Shaping an antibody Fv against IscX

The starting design is an antibody Fv modelled against a largely helical patch of IscX, an Fe-S assembly protein from Actinomycetes. All structures and binding effects here come from computation, not measurement.

Target: MRWTDIQQIAARLAAKHPDRAPLSVEFPEVRDLVIGLEGFSDDPARYNVRILESIQLAWSDRRNGSDASNGSGGKD

Starting design: VH: QVQLQQWGAGLLKPSETLSLTCAVYGGSFSGYHWSWIRQPPGKGLEWIGEIRQRGITTYNPSLKSRVTMSVDTSKNQFSLKVSSVTAADTAVYFCARIIIFTEAMDVWGKGTTVTVSS VL: QSVLTQPPSASGTPGQRVSISCSGSSSNIGGYDVWWYQQLPGTAPKLLIFDNKERPSGVPDRFSGSKSGTSASLAISGLRSEDEADYYCAASGYSGYIVVFGTGTKVTVL

Backbone model:
Amino acid sequence: MRWTDIQQIAARLAAKHPDRAPLSVEFPEVRDLVIGLEGFSDDPARYNVRILESIQLAWSDRRNGSDASNGSGGKD
Amino acid sequence: QVQLQQWGAGLLKPSETLSLTCAVYGGSFSGYHWSWIRQPPGKGLEWIGEIRQRGITTYNPSLKSRVTMSVDTSKNQFSLKVSSVTAADTAVYFCARIIIFTEAMDVWGKGTTVTVSS
Amino acid sequence: QSVLTQPPSASGTPGQRVSISCSGSSSNIGGYDVWWYQQLPGTAPKLLIFDNKERPSGVPDRFSGSKSGTSASLAISGLRSEDEADYYCAASGYSGYIVVFGTGTKVTVL
Repeated sequence: MRWTDIQQIAARLAAKHPDRAPLSVEFPEVRDLVIGLEGFSDDPARYNVRILESIQLAWSDRRNGSDASNGSGGKD
Repeated sequence: QVQLQQWGAGLLKPSETLSLTCAVYGGSFSGYHWSWIRQPPGKGLEWIGEIRQRGITTYNPSLKSRVTMSVDTSKNQFSLKVSSVTAADTAVYFCARIIIFTEAMDVWGKGTTVTVSS
Repeated sequence: QSVLTQPPSASGTPGQRVSISCSGSSSNIGGYDVWWYQQLPGTAPKLLIFDNKERPSGVPDRFSGSKSGTSASLAISGLRSEDEADYYCAASGYSGYIVVFGTGTKVTVL
């Protein structure tokens, strides 16, 4: 699982941290939580803030039960 | 392949609002970030800002008070407004696609010349 | 530093090697990756180097990038007349979202 696997990372974070509010987690902690996931196999230094923001947003969508915008797997 | 087409008014008077639009063809709009860059005549590139998912924006601090960017995902378009223009805003304006994982601006529009009369 | 410093010009004859420096600080190049853009006269910039040294598909291997500390360098080996262009480095600054461009270098092929 690499930094580019945004949706997989977000699913793992949502499962591992059900009590966290993702939008209140600051980017340094988002980074550290991703690095601490089992199966994370990328260079820990090869992140950027746009990747961390994308992970945070995707994690928030899964935590809140958000549907895909076009009804994939649910409704909007 | 992916192309960016841009348009907007090319001649403005001082105090007017510059308004430019960039449309994305031949590729996905989602999954990328979008940027505006300008180049005054005979000078270097100046980053204006970018717009990301959910309309999240970041602007060059020197321009932040006058700049607004927006997206229209139904049209695969993003836009720039610069308020209260002066002669210092005379430049060629480019739109660009940002690849999230490399942060690179890998596709650019052809540019729109904007002249603000003195 | 709100801009990356480049020499205003560089020149060489066909076949020579030309290097362009890009000087920044710990808040940009020192902490973030560097890009290079080529701008042919009258055209939009084109991505030449990303991730400090990586070339996009279609960019010849005679273009090479490097980064050390708070500085970066672009080298053009086997200089050709079509390489006559302006070259800009870029890096993220501060929070990682702010993009800072270099001052630009005009390469002339003699």

Numbering is sequential along each chain. Target R50 sits amid heavy-chain H33, E50, I100 and E103 and light-chain G96 and Y97. Heavy-chain CDR-H2 reaches target E53, S54, L57 and D61, while heavy-chain F101 lies against target T4, I6 and I51. Each variant is made from the parent, the best design so far.

Heavy-chain H33W changes a CDR-H1 residue resting on target R50, and heavy-chain I98N a CDR-H3 residue without steady contact. Is this variant predicted to bind less well than the parent?

Result: Yes, less well. It cannot be placed reliably, so contacts offer no explanation.

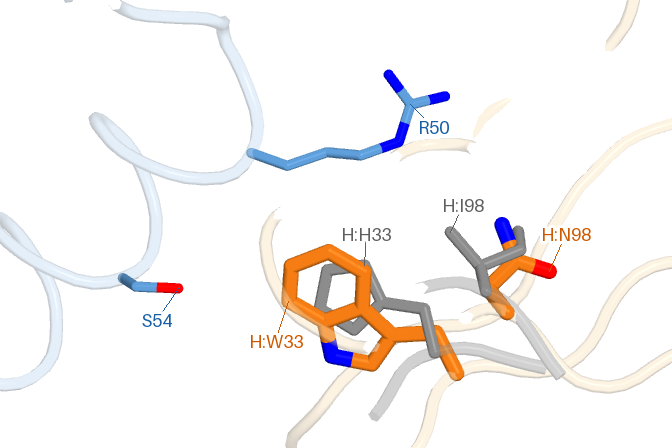
Heavy-chain H33W and I98N near target R50 and S54, with old side chains gray, new ones orange and target residues blue. Only one of the repeated predictions is pictured each time, with dashes for its possible hydrogen bonds; some don't hold up in repeat predictions, and the text doesn't count them.

Heavy-chain S30T and I98T alter residues without steady contacts. Light-chain Y97F, in CDR-L3, alters a ring that touches target F27, V49, R50 and E53 and hydrogen-bonds to E53. Would you expect these mutations to loosen the hold?

Result: No, the predicted hold tightens, and this becomes the parent. Phenylalanine keeps the ring contacts and a backbone hydrogen bond to target R50 but loses the bond to E53; heavy-chain Q53 leaves target L57. The hydroxyl seems dispensable, though no single mutation can take the credit.

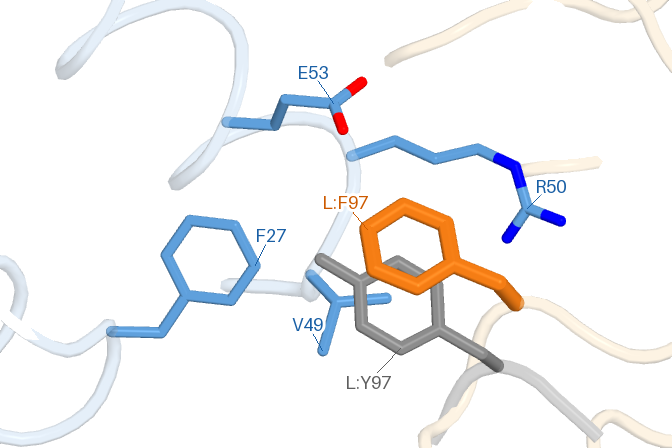
Light-chain Y97F among target F27, V49, R50 and E53.

Heavy-chain R54I replaces a CDR-H2 arginine that touches target L57 and salt-bridges D61. Light-chain G96K replaces a glycine whose backbone bonds to target R50. Should we expect improvement?

Result: No, expect a steep decline. With no dependable pose, the cause stays open; lysine might crowd or repel target R50.

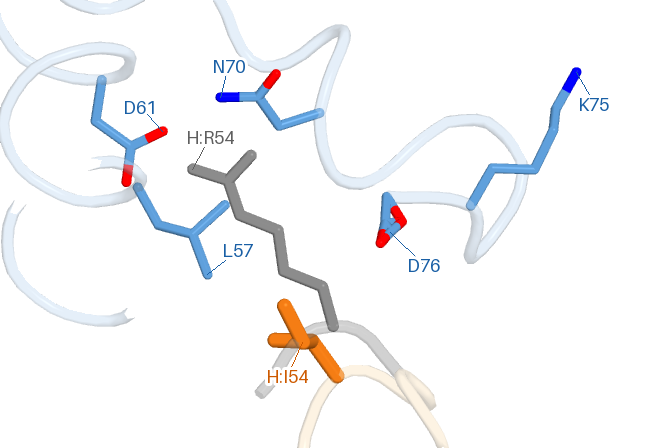
Heavy-chain R54I, laid onto the parent's pose, near target L57 and D61.

Heavy-chain I56H alters a contact with target E53 and L57, heavy-chain E103T a salt bridge to target R50, and light-chain F97S the ring beside target F27. Which is predicted to bind more strongly, variant or parent?

Result: The parent, by far. The variant's placement is uncertain, but giving up both a charge partner and a ring around target R50 is plausibly costly.

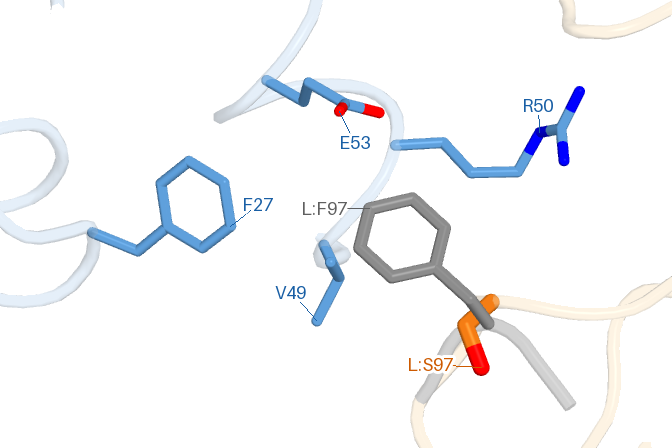
Light-chain F97S among target F27, V49, R50 and E53.

Heavy-chain I100V shortens a CDR-H3 side chain lying on target R50 and I51. Light-chain F97I replaces the ring against target F27 and V49. Is the prediction better, worse or a tie?

Result: Much worse, with no convincing pose. Both replacements are hydrophobic, suggesting that size and shape matter too.

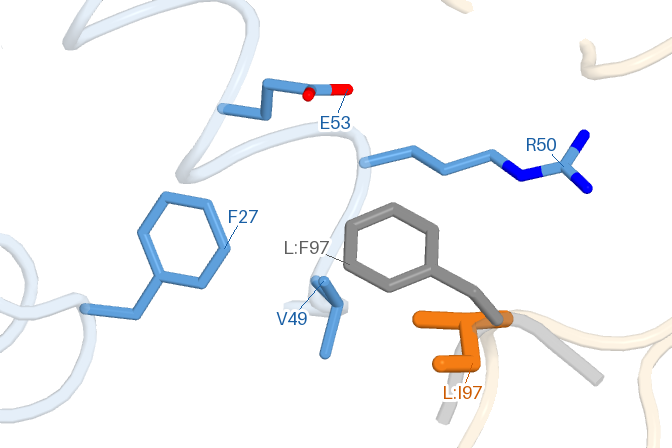
Light-chain F97I beside target F27, V49, R50 and E53.

Heavy-chain I56Y enlarges the residue on target E53 and L57, and heavy-chain F101Y adds a hydroxyl to the CDR-H3 ring on target T4, I6 and I51. Does the variant outperform the parent in predicted binding?

Result: No, it falls far short. Heavy-chain Y56 loses target E53, and heavy-chain Y101 loses target I6. Either tyrosine may be too bulky or polar for its site.

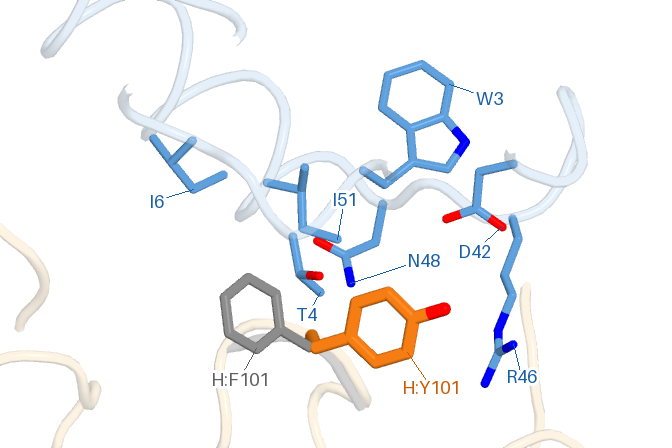
Heavy-chain F101Y near target T4, I6, N48 and I51.

Heavy-chain R54Y and E103Y replace the salt-bridge partners of target D61 and R50, respectively. Does the modelled variant bind less well?

Result: Yes, far less well. The pose shifts: heavy-chain Y54 meets target I6 and Q7, heavy-chain F101 leaves I6, and heavy-chain Y103 touches target N48 and R50 without a salt bridge. Lost charge pairing and added bulk may both contribute.

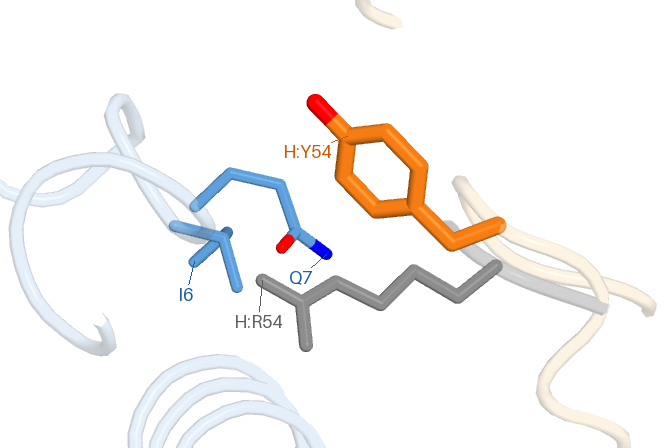
Heavy-chain R54Y near target I6 and Q7, with the parent laid onto the variant's pose.

Heavy-chain F101L replaces the ring on target T4, I6 and I51, and light-chain F97L the ring on target F27 and V49. Would you expect a looser hold?

Result: Yes, the predicted hold is much looser. No reliable pose emerges; leucine may lack the broad face that one or both sites favor.

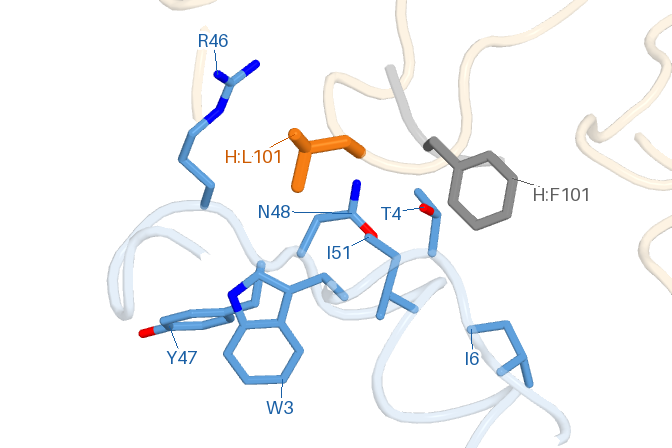
Heavy-chain F101L near target T4, I6, N48 and I51.

Light-chain D51R reverses a CDR-L2 charge paired with target R46. Light-chain G96Q and F97M change the glycine bonded to target R50 and the ring beside target F27. Should we expect the binder to improve?

Result: No, expect a decline. Light-chain R51 touches the like-charged target R46, light-chain Q96 trades the backbone bond for contact with target V49, and light-chain M97 misses target F27. Any of these could outweigh heavy-chain Q53 regaining target L57.

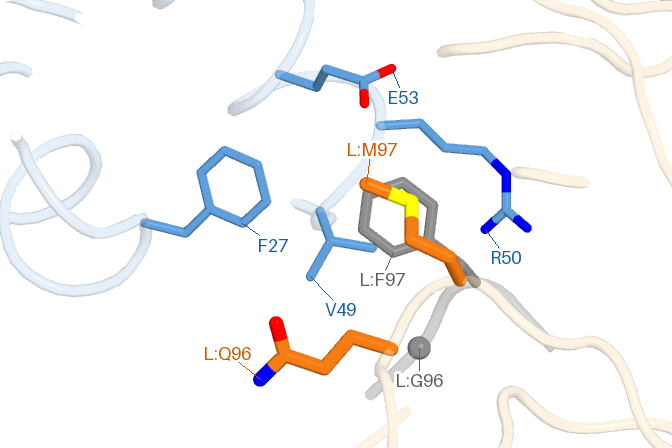
Light-chain F97M and G96Q among target F27, V49, R50 and E53.

Heavy-chain I99D puts an acid at a CDR-H3 position with no steady target contact. Which binds more strongly in the model, variant or parent?

Result: The variant is predicted stronger and becomes the parent. The aspartate makes no lasting contact either, though heavy-chain Q53 regains target L57. The contacts do not clearly explain the gain.

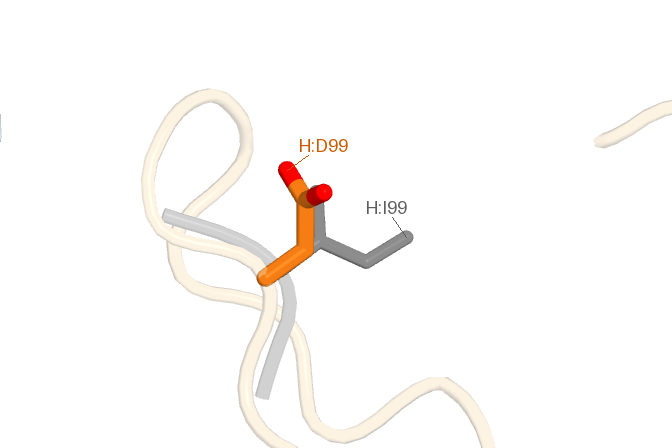
Heavy-chain I99D, with no target residue close enough to draw.

Heavy-chain I100Q changes the side chain on target R50 and I51. Light-chain G96F changes a glycine now grazing target V49 and R50, and light-chain F97Y restores the hydroxyl near target E53. Would you tag the prediction better, worse or tie?

Result: Far worse, without a trustworthy pose. The starting design accommodates this tyrosine, so suspicion falls more on the polar glutamine or the bulk replacing glycine.

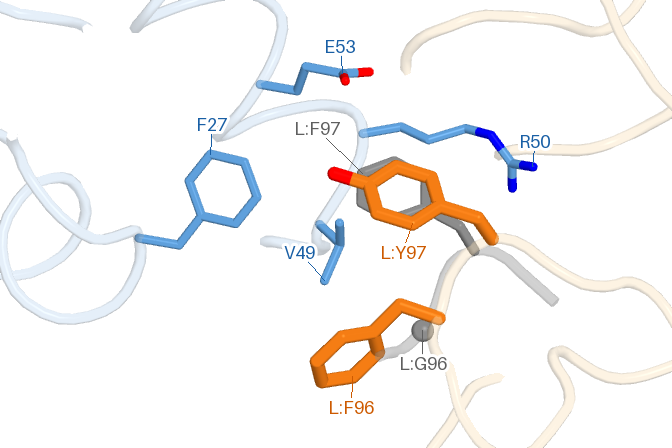
Light-chain F97Y and G96F among target F27, V49, R50 and E53.

Light-chain F97I, now alone, replaces the ring touching target F27, V49, R50 and E53. Is it predicted to outperform the parent?

Result: No, it underperforms badly and cannot be placed with confidence. This mutation suffices for a large loss, suggesting that a branched hydrophobe cannot stand in for the flat ring.

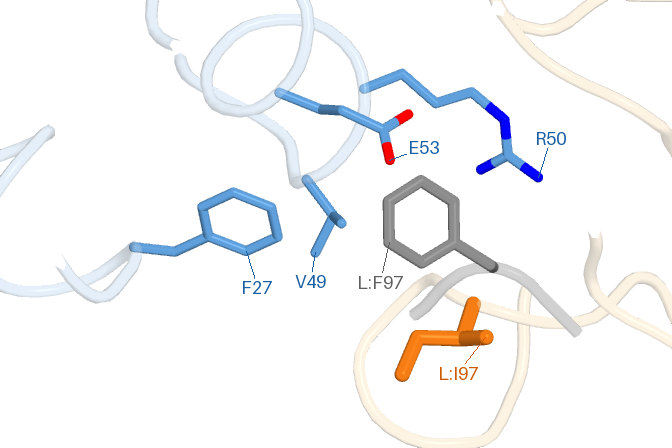
Light-chain F97I among target F27, V49, R50 and E53.

Heavy-chain T98Q changes a residue just brushing target R50, while heavy-chain I100T and F101E change the hydrophobic pair on target I51. Is predicted binding weaker than the parent's?

Result: Yes, far weaker, and the pose is unresolved. Polar groups against target I6 and I51 are a likely liability, though the mutations cannot be separated.

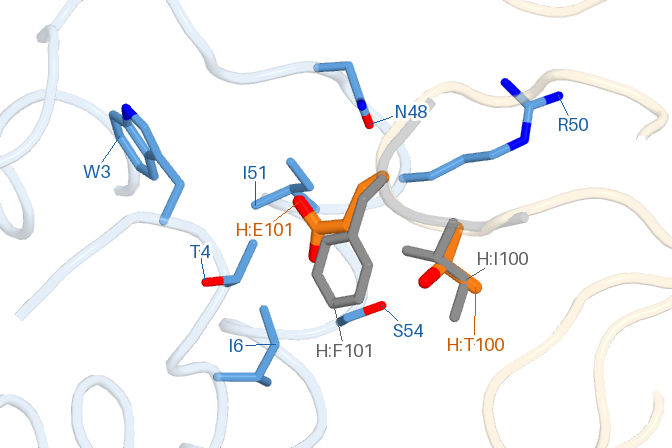
Heavy-chain F101E and I100T, laid onto the parent's pose, near target T4, I6, R50 and I51.

Light-chain F97N swaps the ring on target F27, V49, R50 and E53 for a small amide. Would you expect the hold to loosen?

Result: Yes, the computed hold loosens greatly, with no dependable placement. Asparagine is probably too small and polar to cover this patch.

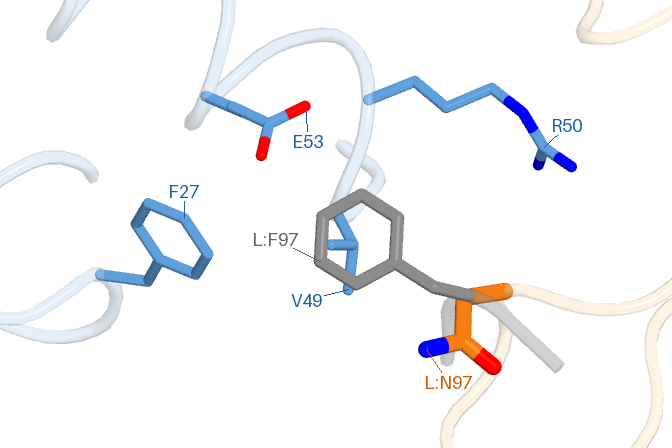
Light-chain F97N among target F27, V49, R50 and E53.

Light-chain Y32K and D33R put positive charges at CDR-L1 positions that lack steady target contacts. Should we expect improvement?

Result: Yes, improvement is expected, and this becomes the parent. Light-chain R33 hydrogen-bonds to the backbone of target A45 and Y47, while light-chain K32 finds no stable partner. Arginine's reach probably suits this loop's carbonyls, although neither mutation is tested alone.

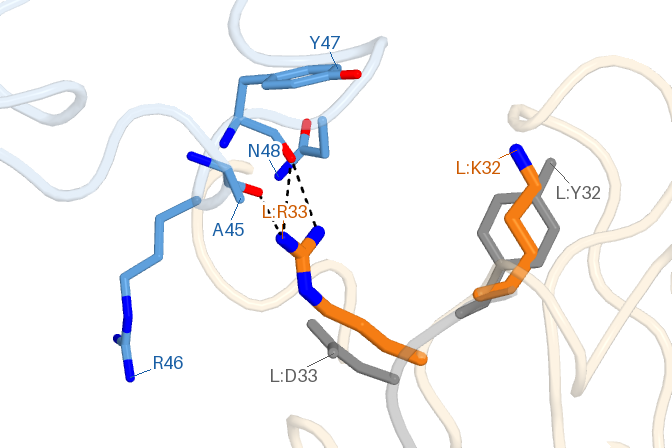
Light-chain D33R and Y32K near target A45, R46, Y47 and N48.

Light-chain S95N alters a residue skimming target V49, and light-chain F97L the ring on target F27, V49, R50 and E53. Which ranks higher in predicted binding, variant or parent?

Result: The parent. The asparagine still only skims target V49, while leucine keeps V49 and R50 but loses F27 and E53. Reduced coverage is the likely cost.

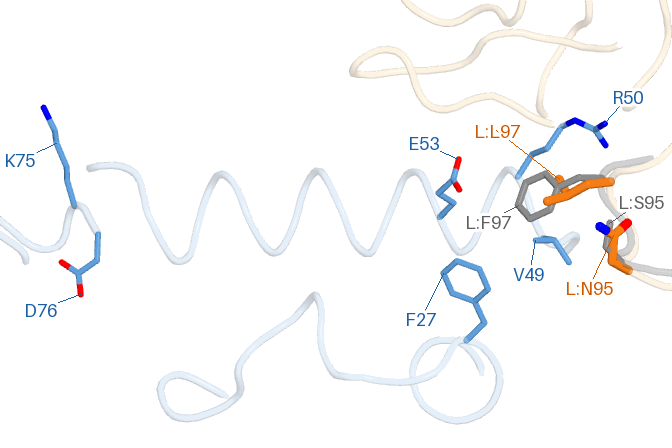
Light-chain F97L and S95N near target F27, V49, R50 and E53.

Heavy-chain R54T removes an arginine that touches target L57, bonds to its backbone and salt-bridges target D61. Is the prediction better, worse or a tie?

Result: About a tie, so the parent stays. Threonine makes no steady contact. Heavy-chain Q53 loses target S54 and L57, and heavy-chain I100 loses target I51, while heavy-chain E103 settles against target R50. The D61 bridge appears dispensable, so its loss alone probably does not explain the earlier declines involving this position.

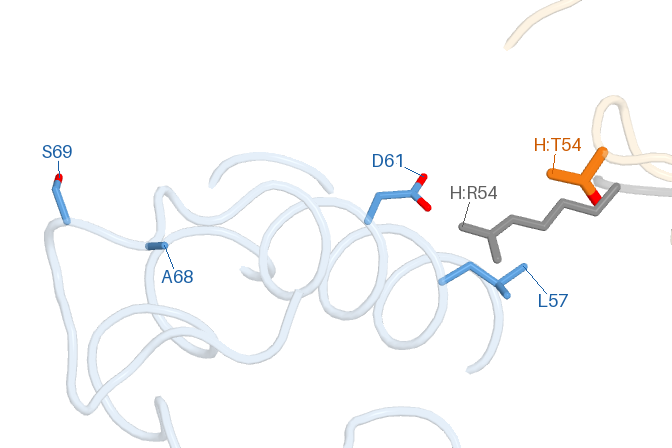
Heavy-chain R54T near target L57 and D61.

The best design carries heavy-chain S30T, I98T and I99D with light-chain Y32K, D33R and Y97F. It is predicted to bind far better than the start, with a confidently modelled interface.

Final design: VH: QVQLQQWGAGLLKPSETLSLTCAVYGGSFTGYHWSWIRQPPGKGLEWIGEIRQRGITTYNPSLKSRVTMSVDTSKNQFSLKVSSVTAADTAVYFCARTDIFTEAMDVWGKGTTVTVSS VL: QSVLTQPPSASGTPGQRVSISCSGSSSNIGGKRVWWYQQLPGTAPKLLIFDNKERPSGVPDRFSGSKSGTSASLAISGLRSEDEADYYCAASGYSGFIVVFGTGTKVTVL

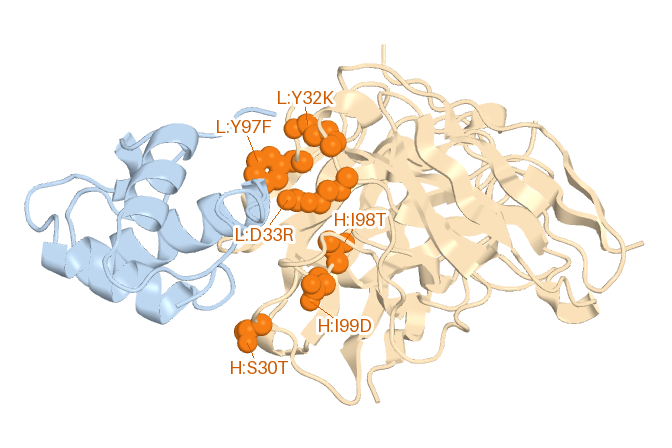
The final complex, with the target pale blue, the binder pale orange and side chains that differ from the start as orange spheres.

The predictions favor a binder built around target R50, with acids at heavy-chain 50 and 103 to pair with its charge and heavy-chain H33 alongside. The clearest preference is an aromatic ring at light-chain 97, phenylalanine in the best design, spanning target F27, V49, R50 and E53. Combined mutations also support keeping hydrophobic heavy-chain I100 and F101 against target I51, with their backbones bonded to target N48.

At the edges, the predictions favor aspartate at heavy-chain 99 and, less directly, an acid at light-chain 51 facing target R46 and light-chain K32 with R33 beside the target's A45 to Y47 loop. Heavy-chain 54 tolerates threonine. They argue against non-aromatic replacements at light-chain 97 and, more tentatively, against bulk at light-chain 96, polar side chains at heavy-chain 100 and 101, and losing the acid at heavy-chain 103.